# Mutating a minibinder against UPF0102 protein EON81_00730

The target is the bacterial UPF0102 protein EON81_00730.

Target sequence: MPHPPSIVRARSGDTGAAVPSRSELGAKFERIAADYLRDQGWTIVTRRWRGGGGELDLVAVEGEILVFVEVKASMAPGFAPEENMGTVKQRRLAGAMAAYLDSVGESEDRPCRLDLIAFDSEGMRHHRDIFSE

Starting binder: MSRLEAELDEDGVLSIRGEDFRIWIFFDSATDLFILILPRLSDGSSAYARLTPDELRRFLRELARAARRRRR

Structure prediction before any mutation:
Amino acid sequence: MPHPPSIVRARSGDTGAAVPSRSELGAKFERIAADYLRDQGWTIVTRRWRGGGGELDLVAVEGEILVFVEVKASMAPGFAPEENMGTVKQRRLAGAMAAYLDSVGESEDRPCRLDLIAFDSEGMRHHRDIFSE
Amino acid sequence: MSRLEAELDEDGVLSIRGEDFRIWIFFDSATDLFILILPRLSDGSSAYARLTPDELRRFLRELARAARRRRR
């Protein structure tokens, strides 16, 4: 099993500054994903929402369904972005999703799901309803 | 072309939209490569290319040459 690429970046700019190259690249893929979803008729509600101990890349609506969208890109050959959704990340996403619903006054009964948009050398892929069954 | 729409957003992503296609292009300063994403509208897949500035220029020149040869 190949390991995810190990990109060693020194963290600097502790107060409110993101690592420039990672932050900038992530923002570009998130923008592209948002454009793609809008092309599909979705409404983008917000980007980079923080709460509940995590961060949500995109929050969107498809019809009546609230959809949280994680955006991942891999620049390394042989590693699929889909393989980097570990348990710690899943837990942080669940916390952020719950916090988001609370912050907008929505019931936990509202239909919602988590999607993944992945980018790599084979292109862009949209995986619907990940972590369900 | 009057039917093409091009927009450079605040994140530095150039979006080119036609009637039935979309192209995203941006420059990745960490690798000095242009990233091109071209969806295929018929099946929802996309092509993803990483090109140096010189490779992008050469690609455009080769397209122009091919078009010229067809015209004679």
């Amino acid at each position: 099993m190949p390991h995810p690429p190990s990109i060693v970046r020194a963290r600097s700019g502790d107060t409110g500054a993101a690592v420039p190259s990672r932050s900038e690249l992530g923002a570009k893929f998130e923008r592209i994903a948002a454009d793609y979803l809008r092309d599909q008729g979705w409404t983008i509600v917000t980007r980079r929402w923080r709460g509940g101990g995590g961060e949500l890349d995109l929050v969107a609506v498809e019809g009546e369904i609230l959809v949280f969208v994680e955006v991942k890109a891999s620049m390394a050959p042989g590693f699929a972005p889909e393989e980097n959704m570990g348990t710690v990340k899943q837990r942080r996403l669940a916390g952020a999703m719950a916090a988001y619903l609370d912050s907008v006054g929505e019931s936990e009964d509202r239909p919602c799901r988590l999607d993944l948009i992945a980018f790599d050398s084979e292109g862009m892929r949209h995986h619907r309803d990940i972590f369900s069954e | 072309m009057s039917r093409l729409e091009a927009e450079l957003d605040e994140d530095g992503v150039l979006s080119i939209r036609g009637e039935d296609f979309r192209i995203w292009i941006f420059f990745d300063s960490a690798t000095d490569l242009f990233i091109l994403i071209l969806p295929r509208l018929s099946d929802g897949s996309s092509a993803y290319a990483r090109l140096t500035p010189d490779e992008l220029r050469r690609f455009l020149r080769e397209l122009a040459r091919a078009a010229r040869r067809r015209r004679r």

All structures and outcomes here come from computed predictions of the interface, not from measurements of binding.

## 1. D11E, L36V

The binder's loop residue Asp11 forms salt bridges with target Arg31 and Arg47 and a backbone hydrogen bond to Lys28, while its Leu36 has no steady contact. The mutant scores above the starting design and becomes the parent sequence, the basis for further mutations. Glu11 keeps only the hydrogen bond, Val36 stays off the target, and binder Pro39 gains contact with target Tyr36. Neither mutation can be credited alone.

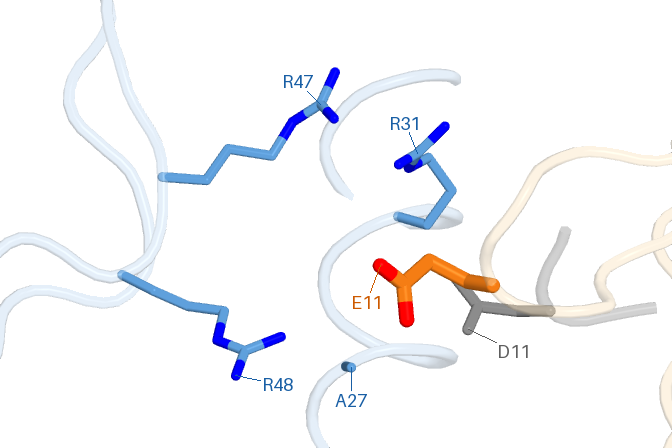
D11E near target Arg31 and Arg47, with the old side chain gray, the new one orange and target residues blue. Each close-up shows one of several predicted models, with close polar atoms joined by dashes; only those that persist from model to model count as bonds in the text.

## 2. G12Q, R17K, A30L, Y48W

Binder Gly12 grazes target Lys28, Arg17 pairs with target Asp39, and Ala30 makes no contact. Binder Tyr48 covers the target's Phe29, Met75, Phe119, Asp120, Ser121 and Gly123. Together the mutations are expected to hurt, and no reliable binding arrangement emerges. Tryptophan may be too bulky here, though the other mutations could be responsible.

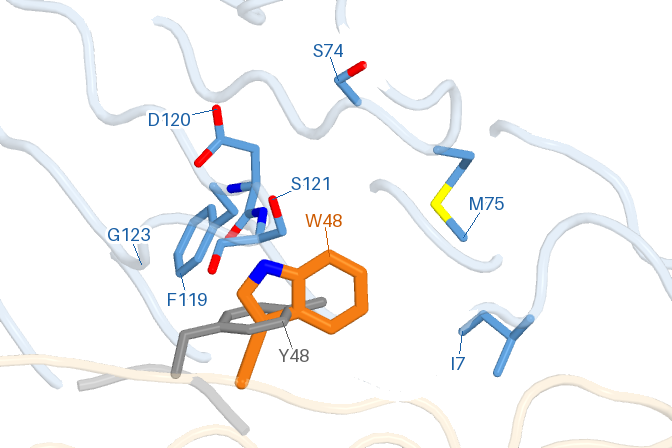
Y48W beside target Met75, Phe119 and Asp120.

## 3. D28Y

Binder Asp28 only brushes target Leu25. With tyrosine here, predicted affinity is lower. The ring lies against target Leu25 and Met75, but the binder shifts: its Val13 leaves target Ile32, its Ile37 leaves Phe29, and its Arg22 loses the salt bridge to Asp35. New contacts from binder Phe34 and Val36 apparently do not repay those losses.

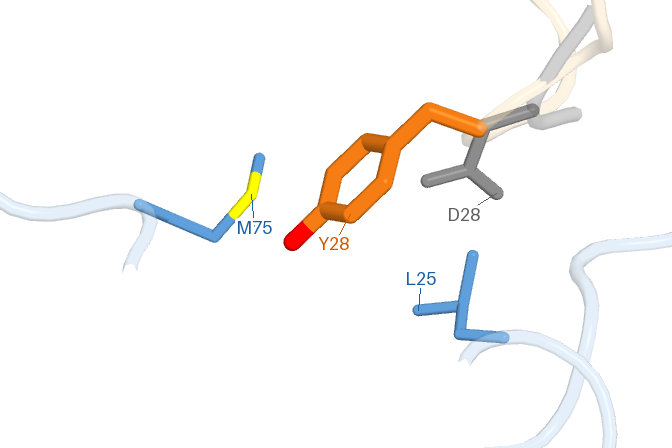
D28Y with target Leu25 and Met75, the old binder overlaid on the new pose.

## 4. I37K, R50D

Binder Ile37 rests on target Phe29, Ile32 and Phe119, and Arg50 skims target Met75. This mutant scores far below the parent sequence and cannot be placed with confidence. Burying a charged lysine among hydrophobic side chains is the likely cost, although R50D is not tested separately.

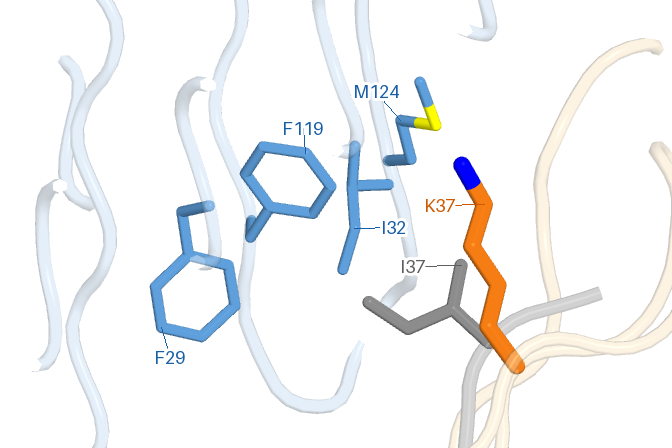
I37K overlaid on the parent's pose, with target Phe29, Ile32 and Phe119.

## 5. E11D, W24Y, D28E, P39M

Binder Trp24 spans target Ile32, Asp35 and Tyr36, hydrogen bonding to Asp35. Binder Glu11 bonds to target Lys28, Asp28 lightly touches Leu25, and Pro39 meets Tyr36. The set is predicted to destabilize the complex. In a different pose, binder Glu28 gains a salt bridge to target Lys28, but Asp11 and Met39 disengage. Binder Tyr24 retains the hydrogen bond without reaching target Tyr36, so lost coverage of that ring may contribute.

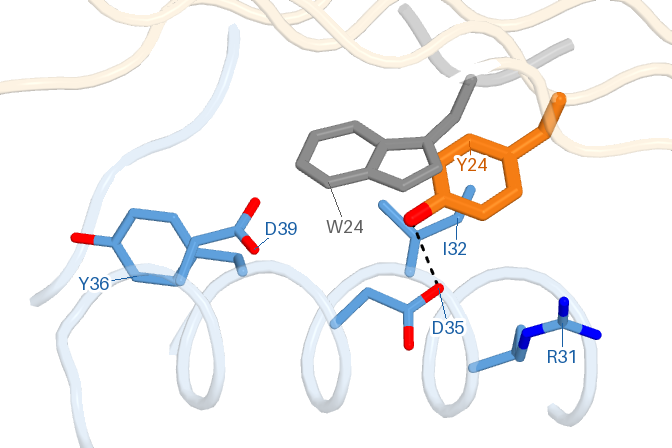
W24Y beside target Ile32, Asp35 and Tyr36.

## 6. E10Y, R22H

Binder Glu10 has a marginal contact with target Arg31, while Arg22 forms salt bridges with target Asp35 and Asp39. The pair is expected to hurt. The binder moves, its Tyr10 finds no partner, and its His22 offers only a hydrogen bond to target Asp39. A short, mostly neutral histidine is probably a poor substitute for arginine against this acidic patch.

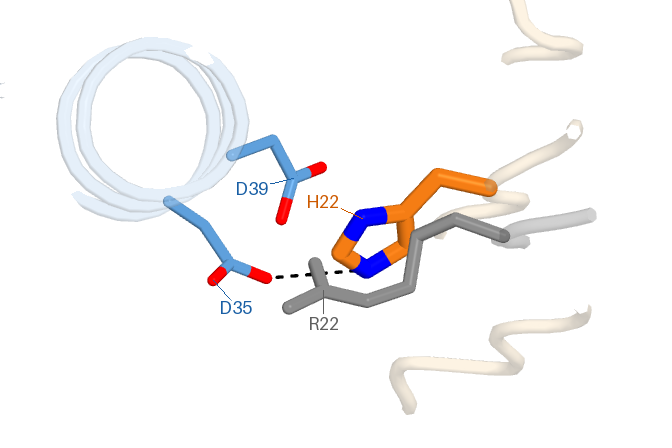
R22H facing target Asp35 and Asp39.

## 7. I37V, T52D

Binder Ile37 contacts target Phe29, Ile32 and Phe119, whereas Thr52 lies off the interface. Predicted affinity falls. Binder Val37 no longer reaches target Phe29, and Asp52 just grazes target Arg9. As the pose shifts, the binder also loses contact with target Tyr36 and its Ser46 hydrogen bond to the Met124 backbone. Valine may underfill this site, though T52D confounds the comparison.

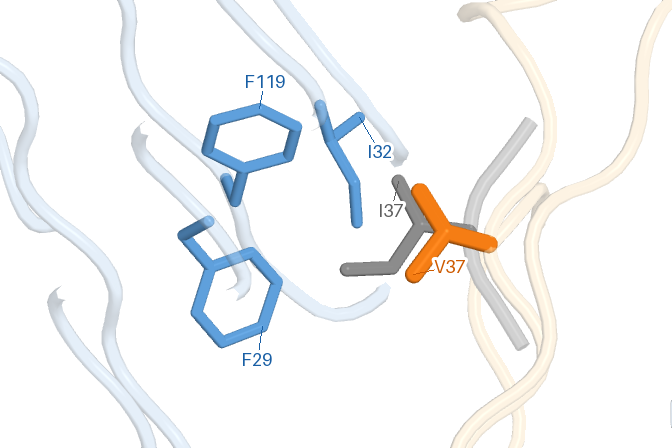
I37V with target Phe29, Ile32 and Phe119, the old binder overlaid on the new pose.

## 8. V13L, R17K

Binder Val13 sits against target Lys28 and Ile32, and Arg17 pairs with target Asp39. The mutant scores below the parent sequence. Binder Lys17 preserves the salt bridge, while Leu13 trades target Lys28 for Arg31. This suggests that leucine fits less well than compact valine, without clearing R17K.

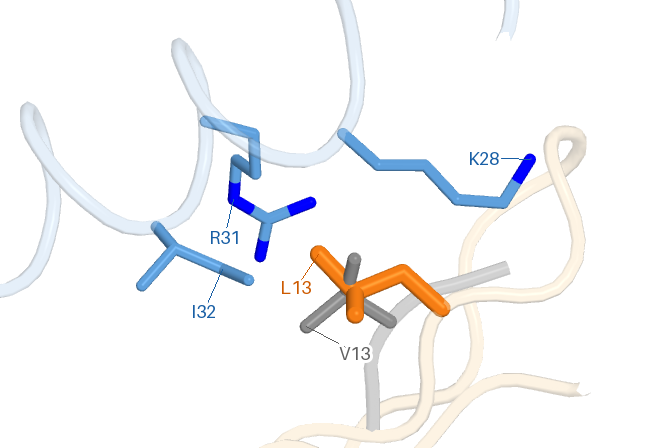
V13L among target Lys28, Arg31 and Ile32.

## 9. Y48L

Binder Tyr48 extends over target Phe29, Met75 and Phe119 to Asp120, Ser121 and Gly123. Leucine is predicted to stabilize the complex greatly, and this mutant becomes the parent sequence. Binder Leu48 touches only target Met75, Phe119 and Asp120. A smaller aliphatic side chain probably settles here more easily than a ring, so fit seems to matter more than reach.

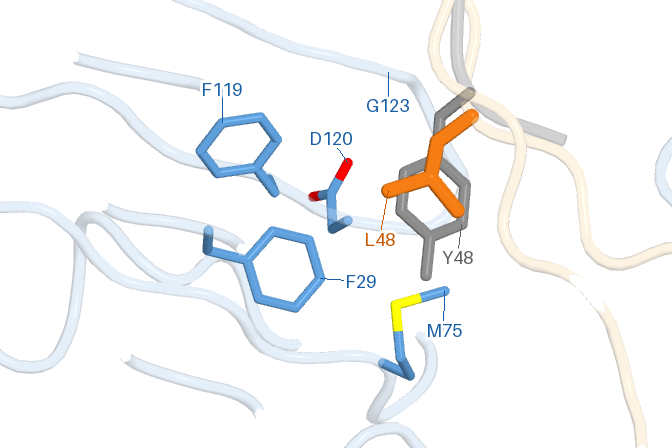
Y48L near target Met75, Phe119 and Asp120, the old binder overlaid on the new pose.

## 10. R17K, W24Y, L48Y, A66D

Binder Leu48 contacts target Met75, Phe119 and Asp120, and Trp24 covers Ile32, Asp35 and Tyr36. Binder Arg17 now only brushes target Asp39, and Ala66 touches no target residue. Predicted affinity is lower for this mutant. In a shifted pose, binder Tyr48 misses target Met75 and Phe119, while Tyr24 loses Tyr36 and the hydrogen bond to Asp35. Binder Lys17 and Asp66 make no contact. Undoing Y48L plausibly explains at least part of the decline.

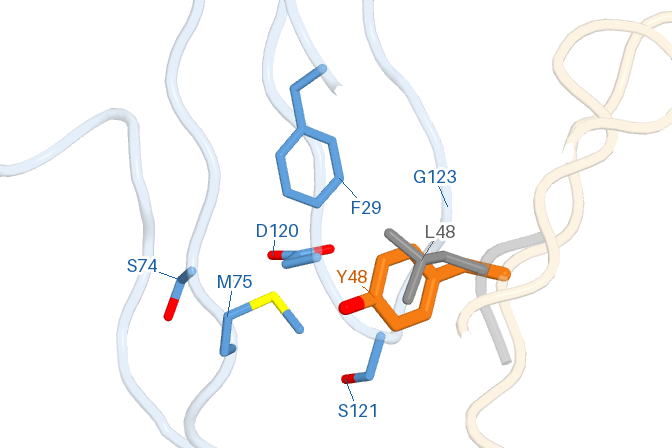
L48Y near target Phe29, Asp120 and Ser121, the old binder overlaid on the new pose.

## 11. D9S

Binder Asp9 lies against target Arg31 and forms a salt bridge with it. The mutant scores about level with the parent sequence, which is retained. Binder Ser9 still touches target Arg31, and after a shift binder Glu11 takes over the salt bridge and meets target Ala27 and Lys28. The neighboring acid appears to compensate.

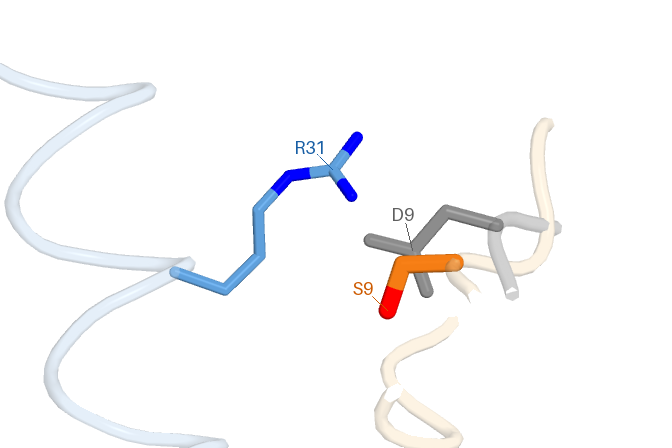
D9S next to target Arg31.

## 12. V13H

Binder Val13 nestles against target Lys28 and Ile32. Histidine is expected to hurt badly. It touches only target Arg31, and the displaced binder loses the close packing between its Asp9 and that arginine. A larger, polar ring seems unable to use the nonpolar surface formed by target Ile32 and the stem of Lys28.

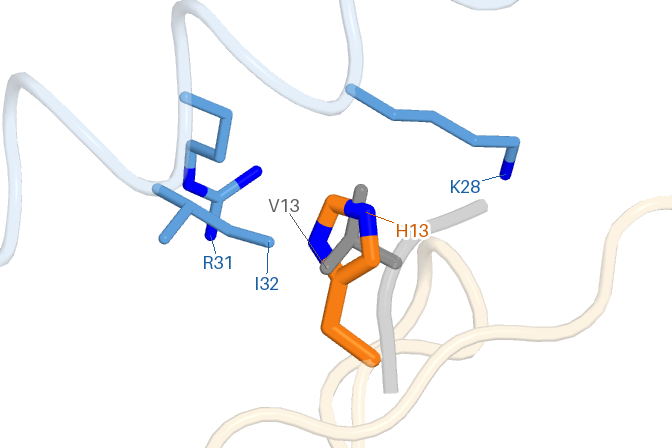
V13H among target Lys28, Arg31 and Ile32.

## 13. V13P, R22K, L51F, L63I

Binder Val13 contacts target Lys28 and Ile32, and Arg22 bridges to Asp35 and Asp39 while lying near the like-charged Arg31. Binder Leu51 skims target Pro5, and Leu63 has no contact. The combination scores far below the parent sequence, with no dependable pose. Proline lacks a backbone NH and could disrupt the binder's second strand, but the cause is not isolated.

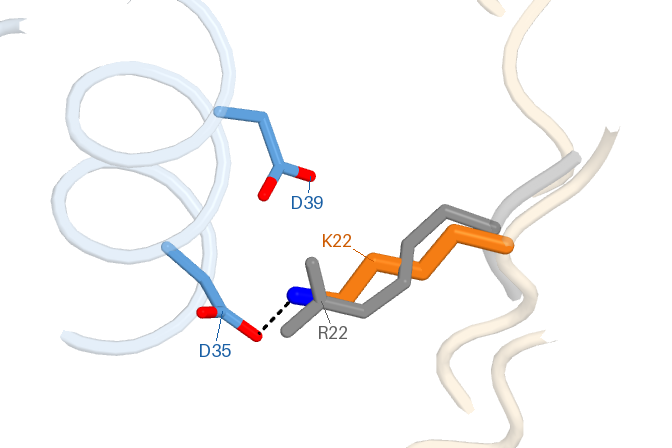
R22K with target Asp35 and Asp39.

## 14. F26E, S46L

Binder Phe26 lies across target Leu25, Lys28, Phe29 and Ile32, and Ser46 hydrogen bonds to the target's Met124 backbone. These mutations are predicted to destabilize the complex severely. The pose shifts, and binder Glu26 forms a salt bridge with target Lys28 but abandons the hydrophobic residues. Binder Leu46 meets target Tyr36 and bonds to Met124 backbone to backbone. The new polar contacts probably cannot replace the lost hydrophobic packing.

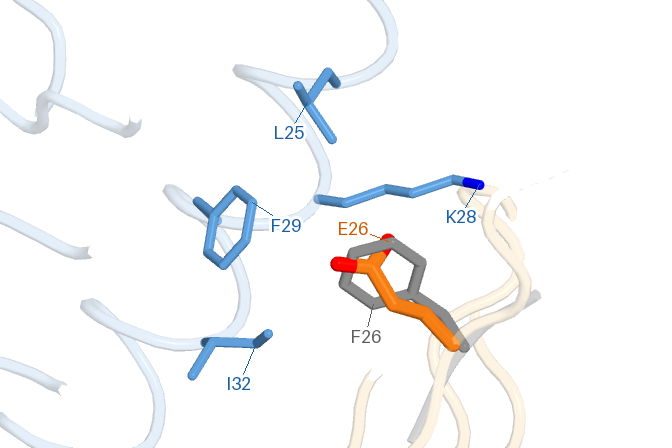
F26E beside target Leu25, Lys28, Phe29 and Ile32.

## 15. L48Q

Binder Leu48 rests against target Met75, Phe119 and Asp120. Glutamine lowers the predicted affinity. It hydrogen bonds to the target's Asp120 backbone and touches Ser121, but leaves Met75 and Phe119, while binder Ile37 loses target Ile32. The site seems to prefer a nonpolar side chain even when a hydrogen bond is available.

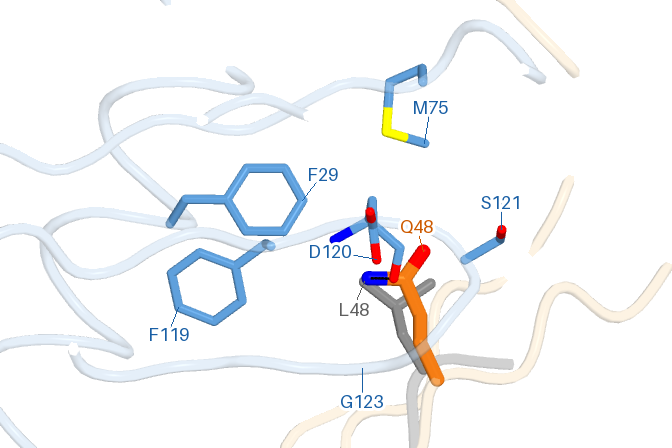
L48Q near target Met75, Phe119, Asp120 and Ser121.

## 16. E62I

Glu62, in the binder's helix, has no steady contact with the target. The mutant scores far below the parent sequence. Ile62 makes no contact either, yet the pose shifts, loosening binder Glu11 from target Arg31 and binder Leu48 from target Asp120. The contacts do not explain so large a drop; an effect on the binder's own fold is possible.

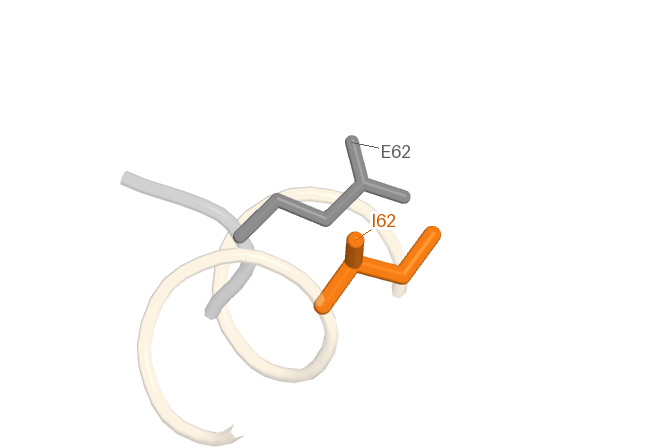
E62I, the old binder overlaid on the new pose, with no target residue near enough to draw.

## 17. V13A, R17V, F21M, L41A

Binder Val13 leans on target Lys28 and Ile32, Arg17 grazes target Asp39, and Phe21 and Leu41 have no steady contact. Predicted affinity is much lower, and the binder's placement is uncertain. Alanine may leave a gap at position 13, and the other mutations may disturb the fold.

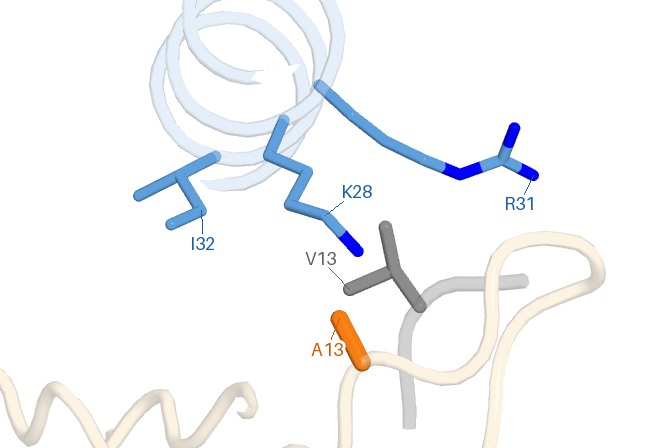
V13A with target Lys28, Arg31 and Ile32.

## 18. D9S, A30G, P39Y, L48V

Binder Asp9 pairs with target Arg31, Ala30 has no contact, Pro39 touches target Tyr36, and Leu48 meets target Met75, Phe119 and Asp120. The set is expected to help and is carried forward as the parent sequence. In the shifted pose, binder Tyr39 reaches both target Tyr36 and Met124, and Val48 moves to target Ser121 and Gly123. Binder Glu11 again takes over the Arg31 salt bridge, while Arg22 loses its bridge to target Asp35. D9S alone is neutral, so Tyr39's wider coverage is a plausible but unisolated source of the gain.

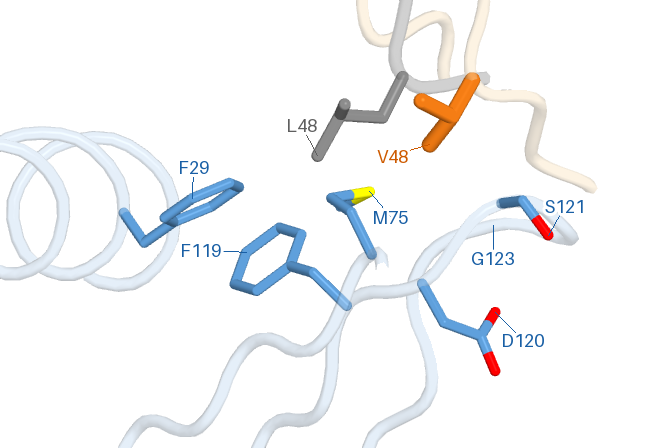
L48V near target Met75, Phe119, Ser121 and Gly123.

## 19. G12D, F26L, V48L, R68E

Binder Gly12 brushes target Lys28, and Phe26 covers Leu25, Lys28, Phe29 and Ile32. Binder Val48 touches target Ser121 and Gly123, while Arg68 lies off the interface. Predicted affinity is essentially unchanged, so the parent sequence stays. Binder Leu26 keeps only target Lys28 and Phe29, but binder Ile35 gains Phe29 and Leu48 returns to Met75 and Asp120. Leucine seems tolerable at both positions, though gains and losses may cancel.

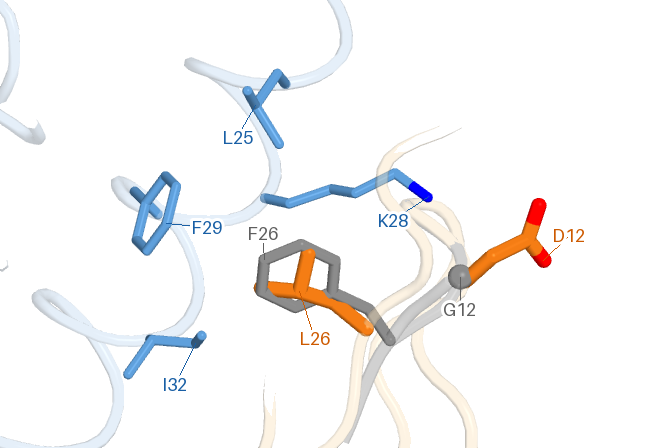
F26L and G12D beside target Leu25, Lys28, Phe29 and Ile32.

## What the predictions favor

The best design is mutant 18, which carries D9S, D11E, A30G, L36V, P39Y and Y48V. It scores far above the starting binder, and its interface is predicted with confidence.

Final binder: MSRLEAELSEEGVLSIRGEDFRIWIFFDSGTDLFIVILYRLSDGSSAVARLTPDELRRFLRELARAARRRRR

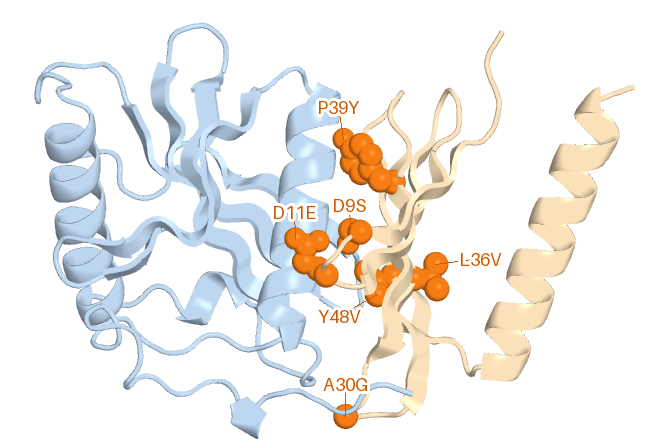
The final complex, with the target pale blue, the binder pale orange and side chains that differ from the start as orange spheres.

The predictions favor a hydrophobic sheet face laid against the target helix that carries Leu25, Phe29, Ile32 and Tyr36. On the binder, that means compact Val13 against target Lys28 and Ile32, Trp24 along Ile32, Asp35 and Tyr36, phenylalanine or perhaps leucine at position 26, and Ile37 reaching Phe29 and Phe119. Binder position 48 does best with leucine or valine beside the target's Phe119 to Gly123 segment, and Tyr39 may add useful coverage of target Tyr36 and Met124.

At the rim, the favored designs keep a binder acid at position 9 or 11 for target Arg31, Arg22 for target Asp39, and Ser46 for the target's Met124 backbone.

The predictions argue against charges at binder positions 26 and 37, replacements for Val13, aromatic or polar residues at 48, and tyrosine at 28, though several of these lessons rest on combined mutations. Extra contacts that dislodge the hydrophobic center tend not to pay, and even a binder residue away from the target, such as Glu62, can be costly to change.